# Fitting an antibody to a helix and strand surface of a monooxygenase

A methionine on one strand of the target offers a binder both an oily side chain and a backbone available for hydrogen bonding. Nearby lies a helical surface rich in alanine. The target is an antibiotic biosynthesis monooxygenase from Gemmatimonas sp., possibly a single domain of it, and the binder is an antibody Fv. Every structure and effect described here comes from calculation, not from laboratory measurement.

Target sequence: MSQSATTTPTTTPCLEIAVSDVHTSALDEFPAQQVAVHDALRAVPGFIASERLQGLSTPTLFADYITWASRESAEAAAAQMAVMPVAAGFMASIRTMRTFAHLPVQPSTSGEGGL

Starting antibody: VH: QVQLVQSGAEVKKPGSSVKVSCKASGGSLSRSVTSWVRQAPGQGLEWMGWILPKYRVPNYAQKFQGRVIITADESSNTAYMELNSLKSEDTAVYYCAKTDDSTSYIIFGIPSLVLAIWGQGTMVTVSS VL: DIVLTQTPLSLPVSLGDQASISCRSSQSLLDMFGDTLLHWYLQKPGQSPKLLIYKASNRASGVPDRFSGSGSGTDFTLKISRVEAEDLGVYFCSQDVQHGKVTFGAGTKLELK

Predicted complex (target, then binder):
Amino acid sequence: MSQSATTTPTTTPCLEIAVSDVHTSALDEFPAQQVAVHDALRAVPGFIASERLQGLSTPTLFADYITWASRESAEAAAAQMAVMPVAAGFMASIRTMRTFAHLPVQPSTSGEGGL
Amino acid sequence: QVQLVQSGAEVKKPGSSVKVSCKASGGSLSRSVTSWVRQAPGQGLEWMGWILPKYRVPNYAQKFQGRVIITADESSNTAYMELNSLKSEDTAVYYCAKTDDSTSYIIFGIPSLVLAIWGQGTMVTVSS
Amino acid sequence: DIVLTQTPLSLPVSLGDQASISCRSSQSLLDMFGDTLLHWYLQKPGQSPKLLIYKASNRASGVPDRFSGSGSGTDFTLKISRVEAEDLGVYFCSQDVQHGKVTFGAGTKLELK
């Protein structure tokens, strides 16, 4: 089935990507804040996996890649983050959100090329 | 276009509780937060908390933590604020307010709290 | 918590005057998306507050262009170019940059001399 029916889109895994610049004043604290948030997200319904990333030559550049079971679970998790105590310092440490997106996983297609 | 209509004035004794309702019409409560703000006579505005009705996720100001319960019922399109253990200093007008649905919902755990739409207020008087 | 300090607390005017109201924040109100989360409300006598200005400088729907907001970081100003009788009341600033929390300034009462 190359075209998904509208009755199943909410069960497609959804990647959440946040790429951020962190305040230089928060650099000492931010890695631990990021760990604490990711650990808290493990208990949220629909959590699958997460990755924490830091810029190679840009120490203020960080990323959060989080895989959710569906777009709905990603959106519900965002609502829970608003009230998580561990999220307050994490949010305050971010100076600029360069990219934030929810990206439903697309089906693979034959002949896509770019291998 | 969304209008917020609150329940009527109440007179309460110290130590009792009050529950104020806030019914939305002309739109849904569900996509954006509903905030509660109070104003004692002759005084400024004091934020009490908010709720995101779709997910029933409340957030409370520290001053009211443990005394306030904010809830929502999507089927009646109504938010509620309950304040327990009332004291005379809780005498105030209580407002519900919300953001415009087109400009506000949670992104990355950050709700928009631009209070574009206000209820008419509910006077709560606490006296012995 | 972020503290907002409004000055003056009372501003006597004559109709037609220019008026200027200050709001100073204890911390920057710039959020991670580049928005400045400072908002202005007017409460006329006996009425609910009404939104005037959001995100420092944007007029809400139906707000006359004699109202303007400015500022960035920690220092903000609301200006009324020509005060009319309907502008009398109490002006509040508010912020919501601190992780879903709201604070208000103490208010500035705009009143006739």
């Amino acid at each position: 089935m190359s075209q998904s029916a509208t009755t199943t889109p909410t069960t497609t895994p959804c990647l959440e990507i946040a790429v951020s610049d962190v305040h230089t004043s928060a650099l000492d604290e931010f890695p631990a804040q990021q760990v604490a948030v990711h650990d808290a997200l493990r208990a949220v319904p629909g959590f699958i996996a997460s990755e924490r990333l830091q810029g190679l030559s840009t120490p203020t550049l960080f990323a959060d890649y989080i895989t959710w079971a569906s777009r709905e679970s990603a959106e519900a998790a965002a609502a829970q983050m608003a009230v998580m105590p561990v999220a307050a310092g994490f949010m305050a440490s971010i100076r600029t959100m360069r990219t934030f997106a929810h990206l439903p996983v697309q089906p693979s297609t034959s002949g896509e090329g770019g291998l | 276009q969304v209008q917020l209509v609150q329940s009527g004035a109440e007179v309460k004794k110290p130590g009792s509780s009050v529950k104020v309702s806030c019914k939305a019409s002309g739109g849904s409560l569900s996509r954006s937060v509903t905030s509660w703000v109070r104003q004692a006579p002759g005084q400024g505005l004091e934020w009490m908390g908010w709720i995101l009705p779709k997910y029933r996720v409340p957030n409370y100001a520290q001053k009211f933590q443990g005394r306030v319960i904010i809830t929502a019922d999507e089927s009646s399109n109504t938010a509620y604020m309950e304040l327990n253990s009332l004291k005379s200093e809780d005498t105030a007008v209580y407002y519900c307010a919300k953001t415009d649905d087109s400009t506000s919902y949670i992104i990355f755990g950050i709700p928009s709290l631009v209070l574009a739409i206000w209820g008419q207020g509910t006077m709560v008087t606490v006296s012995s | 918590d972020i503290v907002l300090t409004q000055t003056p607390l009372s501003l006597p005017v004559s109709l037609g005057d220019q008026a200027s109201i200050s709001c100073r924040s204890s911390q920057s109100l710039l959020d991670m998306f580049g928005d400045t989360l400072l908002h202005w409300y007017l409460q006329k006598p006996g009425q609910s507050p009404k939104l005037l200005i959001y995100k420092a400088s944007n007029r809400a729907s139906g707000v006359p262009d004699r109202f303007s907001g400015s500022g960035s970081g920690t220092d903000f100003t609301l200006k009324i170019s020509r005060v009319e009788a309907e502008d009398l009341g109490v002006y509040f600033c508010s912020q919501d940059v601190q992780h879903g929390k709201v604070t208000f300034g103490a208010g500035t009462k705009l009143e006739l001399k």

Antibody residues are marked HC (heavy chain) or LC (light chain) and numbered sequentially along each chain. Unmarked residues belong to the target.

At the start, LC M32 makes a backbone hydrogen bond with that methionine, M97, while HC F108 sits among A18, F90, M91, I94, M97 and F100. CDR-H2 covers the helical stretch from E75 to V83, and LC H99 hydrogen bonds to the backbone of A82. Each step makes replacements in the template, the best design so far, and is judged against it.

## Step 1. HC P111->L

HC P111->L makes predicted binding stronger. The proline, in CDR-H3, only grazes A82, whereas leucine rests against it. An alanine leaves room above the helix, and the longer nonpolar side chain probably fills that room. This design becomes the template.

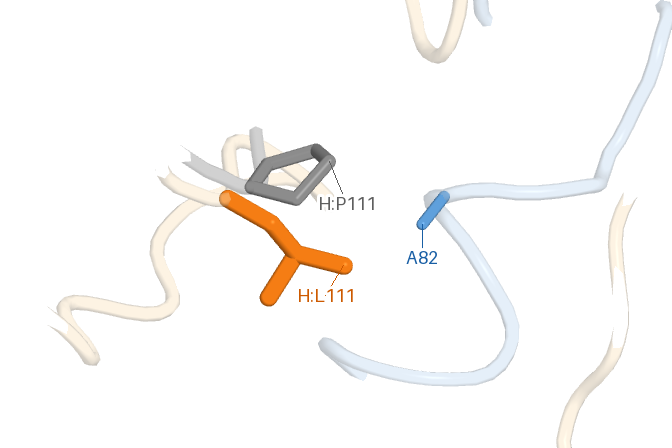
HC P111->L beside A82, with the old side chain in gray, the new in orange and the target in blue. Here and below, any dashes link polar atoms that lie close in one sampled model; only those that persist from model to model count as bonds in the text.

## Step 2. LC M32->F

With LC M32->F, the antibody is expected to bind less strongly. The CDR-L1 methionine lies against I94, T96 and M97. Phenylalanine keeps these neighbors and the backbone bond to M97, and also reaches M91, so the contacts do not explain the decline. The template stands.

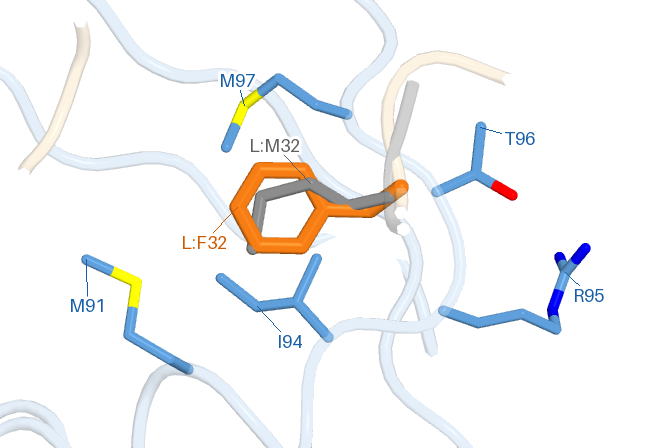
LC M32->F with M91, I94, R95, T96 and M97.

## Step 3. LC M32->F + LC A60->Y + LC H99->Y

According to the model, LC M32->F + LC A60->Y + LC H99->Y likely diminishes binding a great deal. LC F32 behaves as before, and LC position 60 has no steady contact with the target. In CDR-L3, LC H99 hydrogen bonds to the backbone of both M81 and A82. Tyrosine adds contact with A87 but keeps only the bond to M81. Its longer side chain may fit this backbone less well, although its share of the loss is not isolated. None of these replacements is kept.

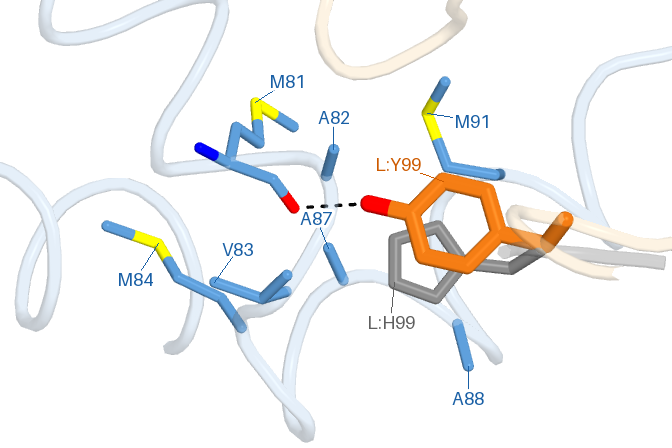
LC H99->Y with M81, A82, V83, M84, A87, A88 and M91.

## Step 4. HC L111->Y

With HC L111->Y, the computed affinity falls. Tyrosine touches A79 as well as A82, but HC W50 loses V83 and LC H99 loses A88. The ring may be too bulky to fit without disturbing its neighbors. Leucine stays.

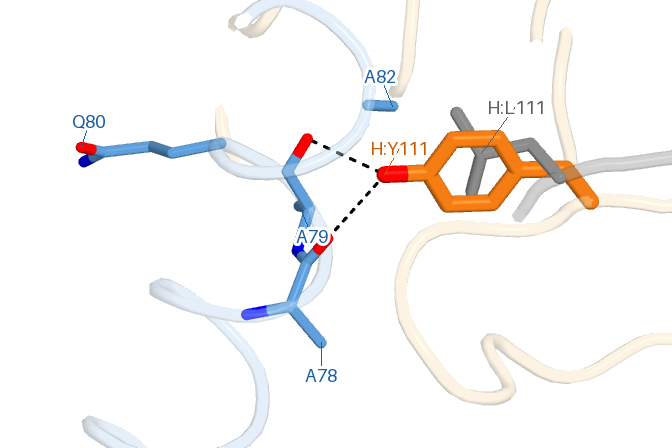
HC L111->Y with A78, A79, Q80 and A82.

## Step 5. HC I107->K

HC I107->K seems not to matter much for predicted binding. Both side chains lie against F100. The hydrocarbon stem of lysine can presumably stand in for isoleucine while its charged tip stays in water. The template is unchanged.

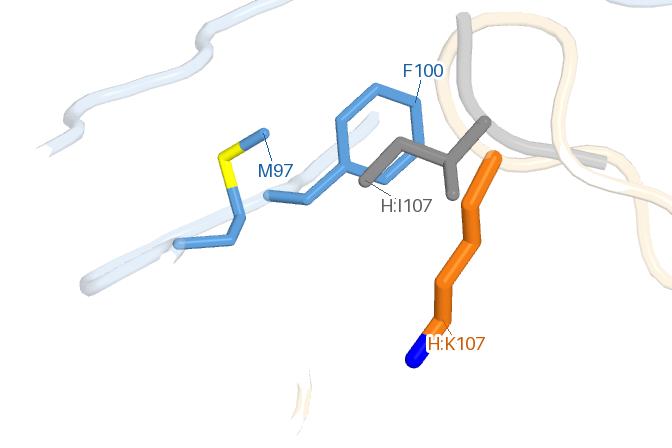
HC I107->K with M97 and F100.

## Step 6. HC R31->G + HC Y55->F + HC L111->N

The HC R31->G + HC Y55->F + HC L111->N variant is, by the model's reckoning, a far weaker binder than the template. HC position 31 makes no steady contact in either form. HC F55 keeps E75 and A76 but loses A79, and polar HC N111 lets go of A82. HC W50 also loses V83, and LC H99 its bond to A82. A new salt bridge from HC K54 to E75 apparently cannot make up for this looser hold on the helix. The variant is set aside.

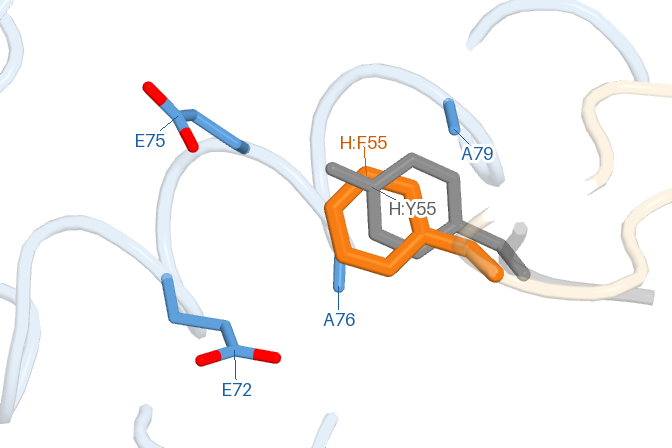
HC Y55->F with E72, E75, A76 and A79.

## Step 7. HC P58->A + HC I106->V

HC P58->A + HC I106->V strengthens modelled binding. HC position 58 only brushes V83, before and after. HC I106 touches A78 in the template, while the smaller valine meets both A78 and A79. Valine may let the loop settle closer to the helix, or removing proline may relax CDR-H2; the two cannot be separated here. Both enter the template.

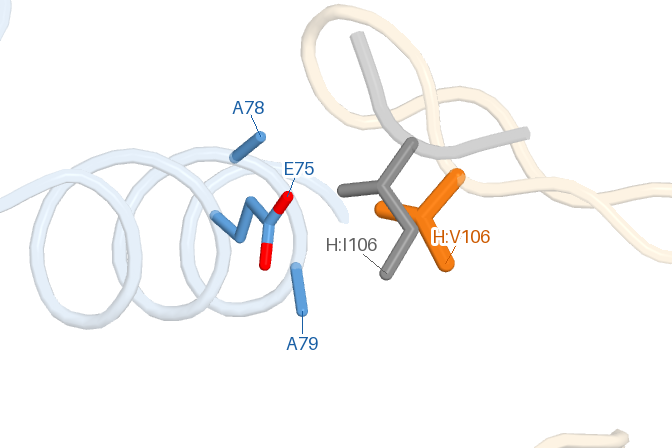
HC I106->V with E75, A78 and A79.

## Step 8. HC V57->H

Given HC V57->H, the antibody is predicted to hold the target less strongly. Histidine meets A79, Q80 and V83 just as valine does, but neighboring HC N59 loses V83. A larger, more polar ring probably suits this mostly nonpolar patch less well. Valine is retained.

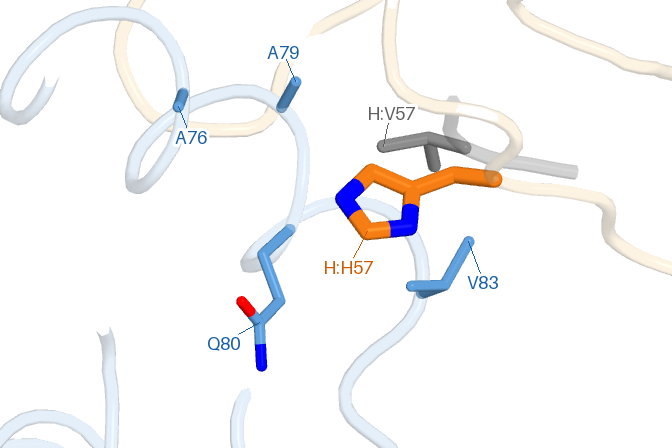
HC V57->H with A76, A79, Q80 and V83.

## Step 9. HC R56->D + HC L111->V + LC M32->F

The model suggests that HC R56->D + HC L111->V + LC M32->F likely has little effect on binding. The charge reversal at HC position 56 involves no steady target contact. HC V111 scarcely reaches A82, and LC F32 has the same partners as the methionine. A gain and a loss could be cancelling, but the contacts reveal no gain. The template stands.

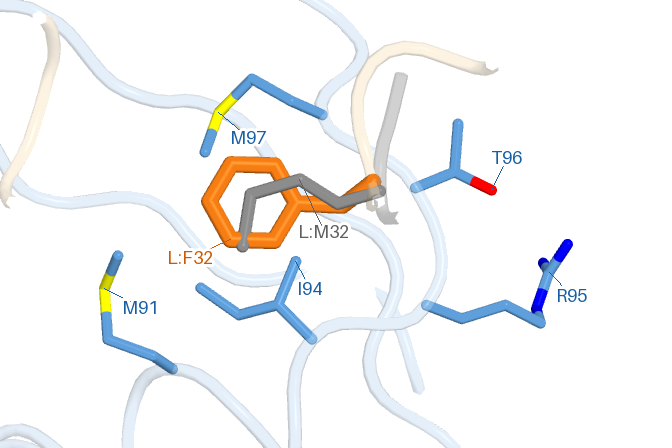
LC M32->F with M91, I94, R95, T96 and M97.

## Step 10. HC Y55->Q + HC V106->L + HC F108->Y

With HC Y55->Q + HC V106->L + HC F108->Y, predicted affinity stays about where it was. HC Y108 keeps the nonpolar partners of the phenylalanine, reaches E16 and hydrogen bonds to D64. HC L106 still covers A78 and A79. However, HC Q55 gives up E75 and A76, and HC L111 loses A82, although HC L52 gains A79. Gains on the strands may offset losses on the helix. Nothing is carried forward.

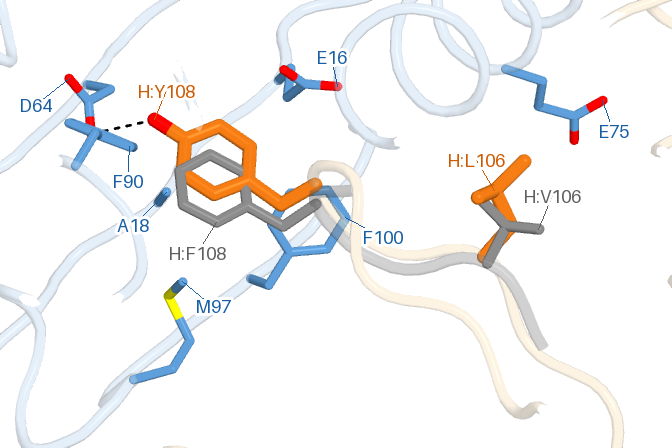
HC F108->Y and HC V106->L with E16, A18, D64, E75, F90, M97 and F100.

## Step 11. HC P53->M + HC T99->N + LC M32->F

HC P53->M + HC T99->N + LC M32->F appears to hurt binding in the prediction. Neither HC position steadily touches the target, and LC F32 preserves the existing contacts. The cause is not visible at the interface, though altered loop shape is a possibility. The template is kept.

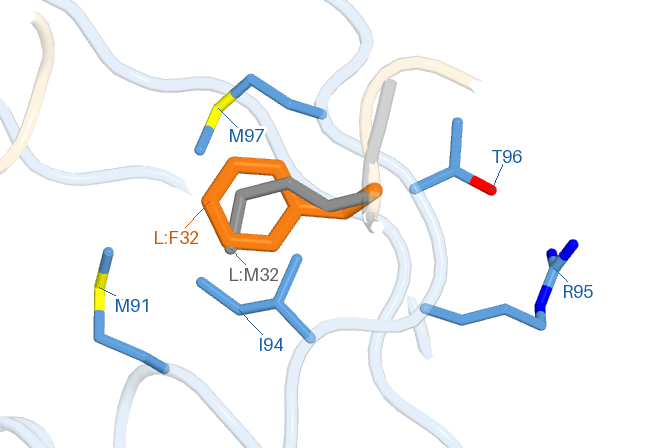
LC M32->F with M91, I94, R95, T96 and M97.

## Step 12. HC I107->K

The HC I107->K variant is computed to bind about as well as the template. As in step 5, lysine takes over the contact with F100, which supports the view that this position tolerates a charge. Isoleucine remains in the template.

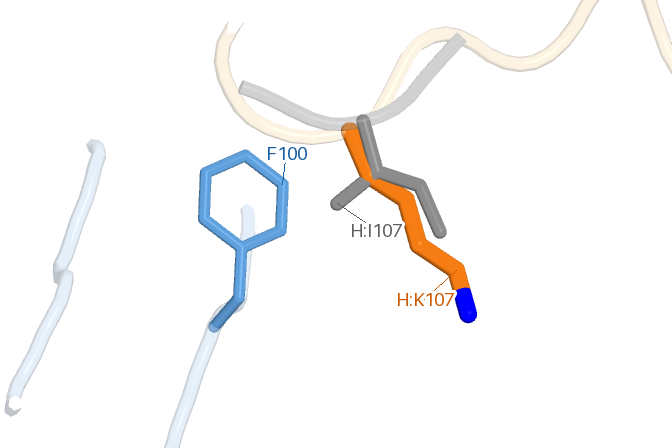
HC I107->K with F100.

## Step 13. HC T103->E + HC I107->K + LC M32->F

HC T103->E + HC I107->K + LC M32->F makes binding stronger in the model. HC position 103 has no steady target contact, and the other replacements keep their predecessors' partners. The differences lie elsewhere: HC Y55 gains a hydrogen bond to E75, HC F108 reaches D64 and LC F33 reaches F100, while HC W50 loses A82 and HC F108 loses M91.

On earlier templates, HC K107 alone is neutral and LC F32 alone is unfavorable. The benefit may come from HC E103 or from the combination shifting the fit, but no variant settles this. All three join the template.

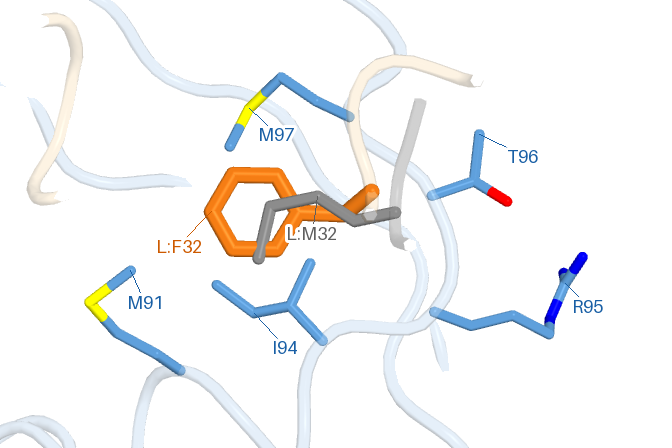
LC M32->F with M91, I94, R95, T96 and M97.

## Step 14. HC Y55->H + LC H99->I

Carrying HC Y55->H + LC H99->I, the antibody is expected to bind much less strongly. HC H55 keeps the neighbors of the tyrosine but not its hydrogen bond to E75. The isoleucine side chain cannot hydrogen bond, so LC I99 forfeits the bonds to M81 and A82, and it also loses V83, A87 and A88. Other contacts shift in both directions. The lost polar anchors are a plausible cause, with their separate shares unknown. The template stands.

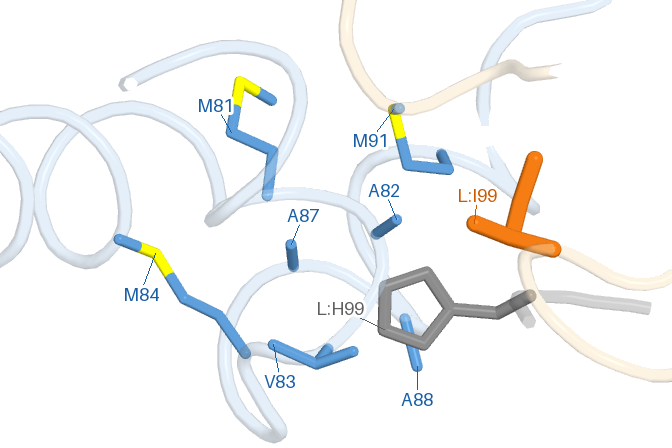
LC H99->I with M81, A82, V83, M84, A87, A88 and M91.

## Step 15. HC K107->I + HC F108->G + HC L111->P

By the model's account, HC K107->I + HC F108->G + HC L111->P likely weakens binding severely. HC I107 still meets F100. Glycine, however, vacates the space the ring filled among A18, D64, M81, F90 and M97, and hardly reaches F100. HC P111 loses A82, HC G109 loses its backbone bond to A78, and LC H99 trades its bonds to M81 and A82 for one to A88. The missing ring is probably a major cause, though the proline also undoes step 1. The variant is dropped.

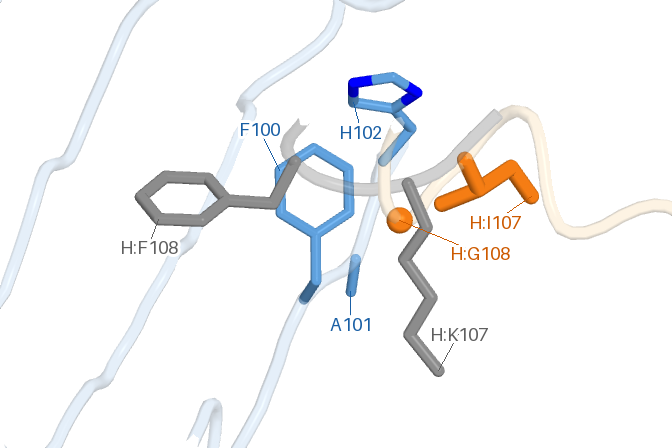
HC F108->G and HC K107->I with F100, A101 and H102, the old binder laid onto the new pose.

## The resulting design

The best design is that of step 13, carrying HC P58->A + HC T103->E + HC I106->V + HC I107->K + HC P111->L + LC M32->F. It is predicted to bind far better than the starting antibody, and its interface is modelled with confidence.

Final antibody: VH: QVQLVQSGAEVKKPGSSVKVSCKASGGSLSRSVTSWVRQAPGQGLEWMGWILPKYRVANYAQKFQGRVIITADESSNTAYMELNSLKSEDTAVYYCAKTDDSESYVKFGILSLVLAIWGQGTMVTVSS VL: DIVLTQTPLSLPVSLGDQASISCRSSQSLLDFFGDTLLHWYLQKPGQSPKLLIYKASNRASGVPDRFSGSGSGTDFTLKISRVEAEDLGVYFCSQDVQHGKVTFGAGTKLELK

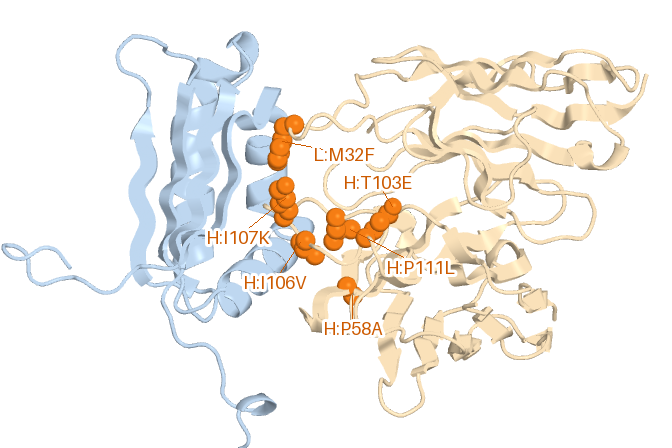
The final complex, with the target in pale blue, the binder in pale orange and side chains that differ from the start as orange spheres.

## What this target wants from a binder

Along the helix, the predictions favor modestly sized nonpolar side chains: leucine at HC 111 against A82, valine at HC 57 against A79 and V83, and, less certainly, valine at HC 106 over A78 and A79. Between the helices and strands, they favor an aromatic ring at HC 108, where tyrosine also appears tolerable.

The favored polar anchors are LC H99 on the backbone of M81 and A82, and HC Y55 on E75, though both are tested only alongside other replacements. Backbone bonds from HC G109 to A78 and from LC position 32 to M97 complete the hold. HC position 107 accepts isoleucine or lysine against F100, whereas phenylalanine at LC 32 appears in an improved design only together with HC E103 and HC K107.

The predictions argue against tyrosine at HC 111, histidine at HC 57, emptying the space around HC 108 and giving up the hydrogen bonds to the helical surface. An added contact is not enough in itself, particularly when neighboring residues lose theirs.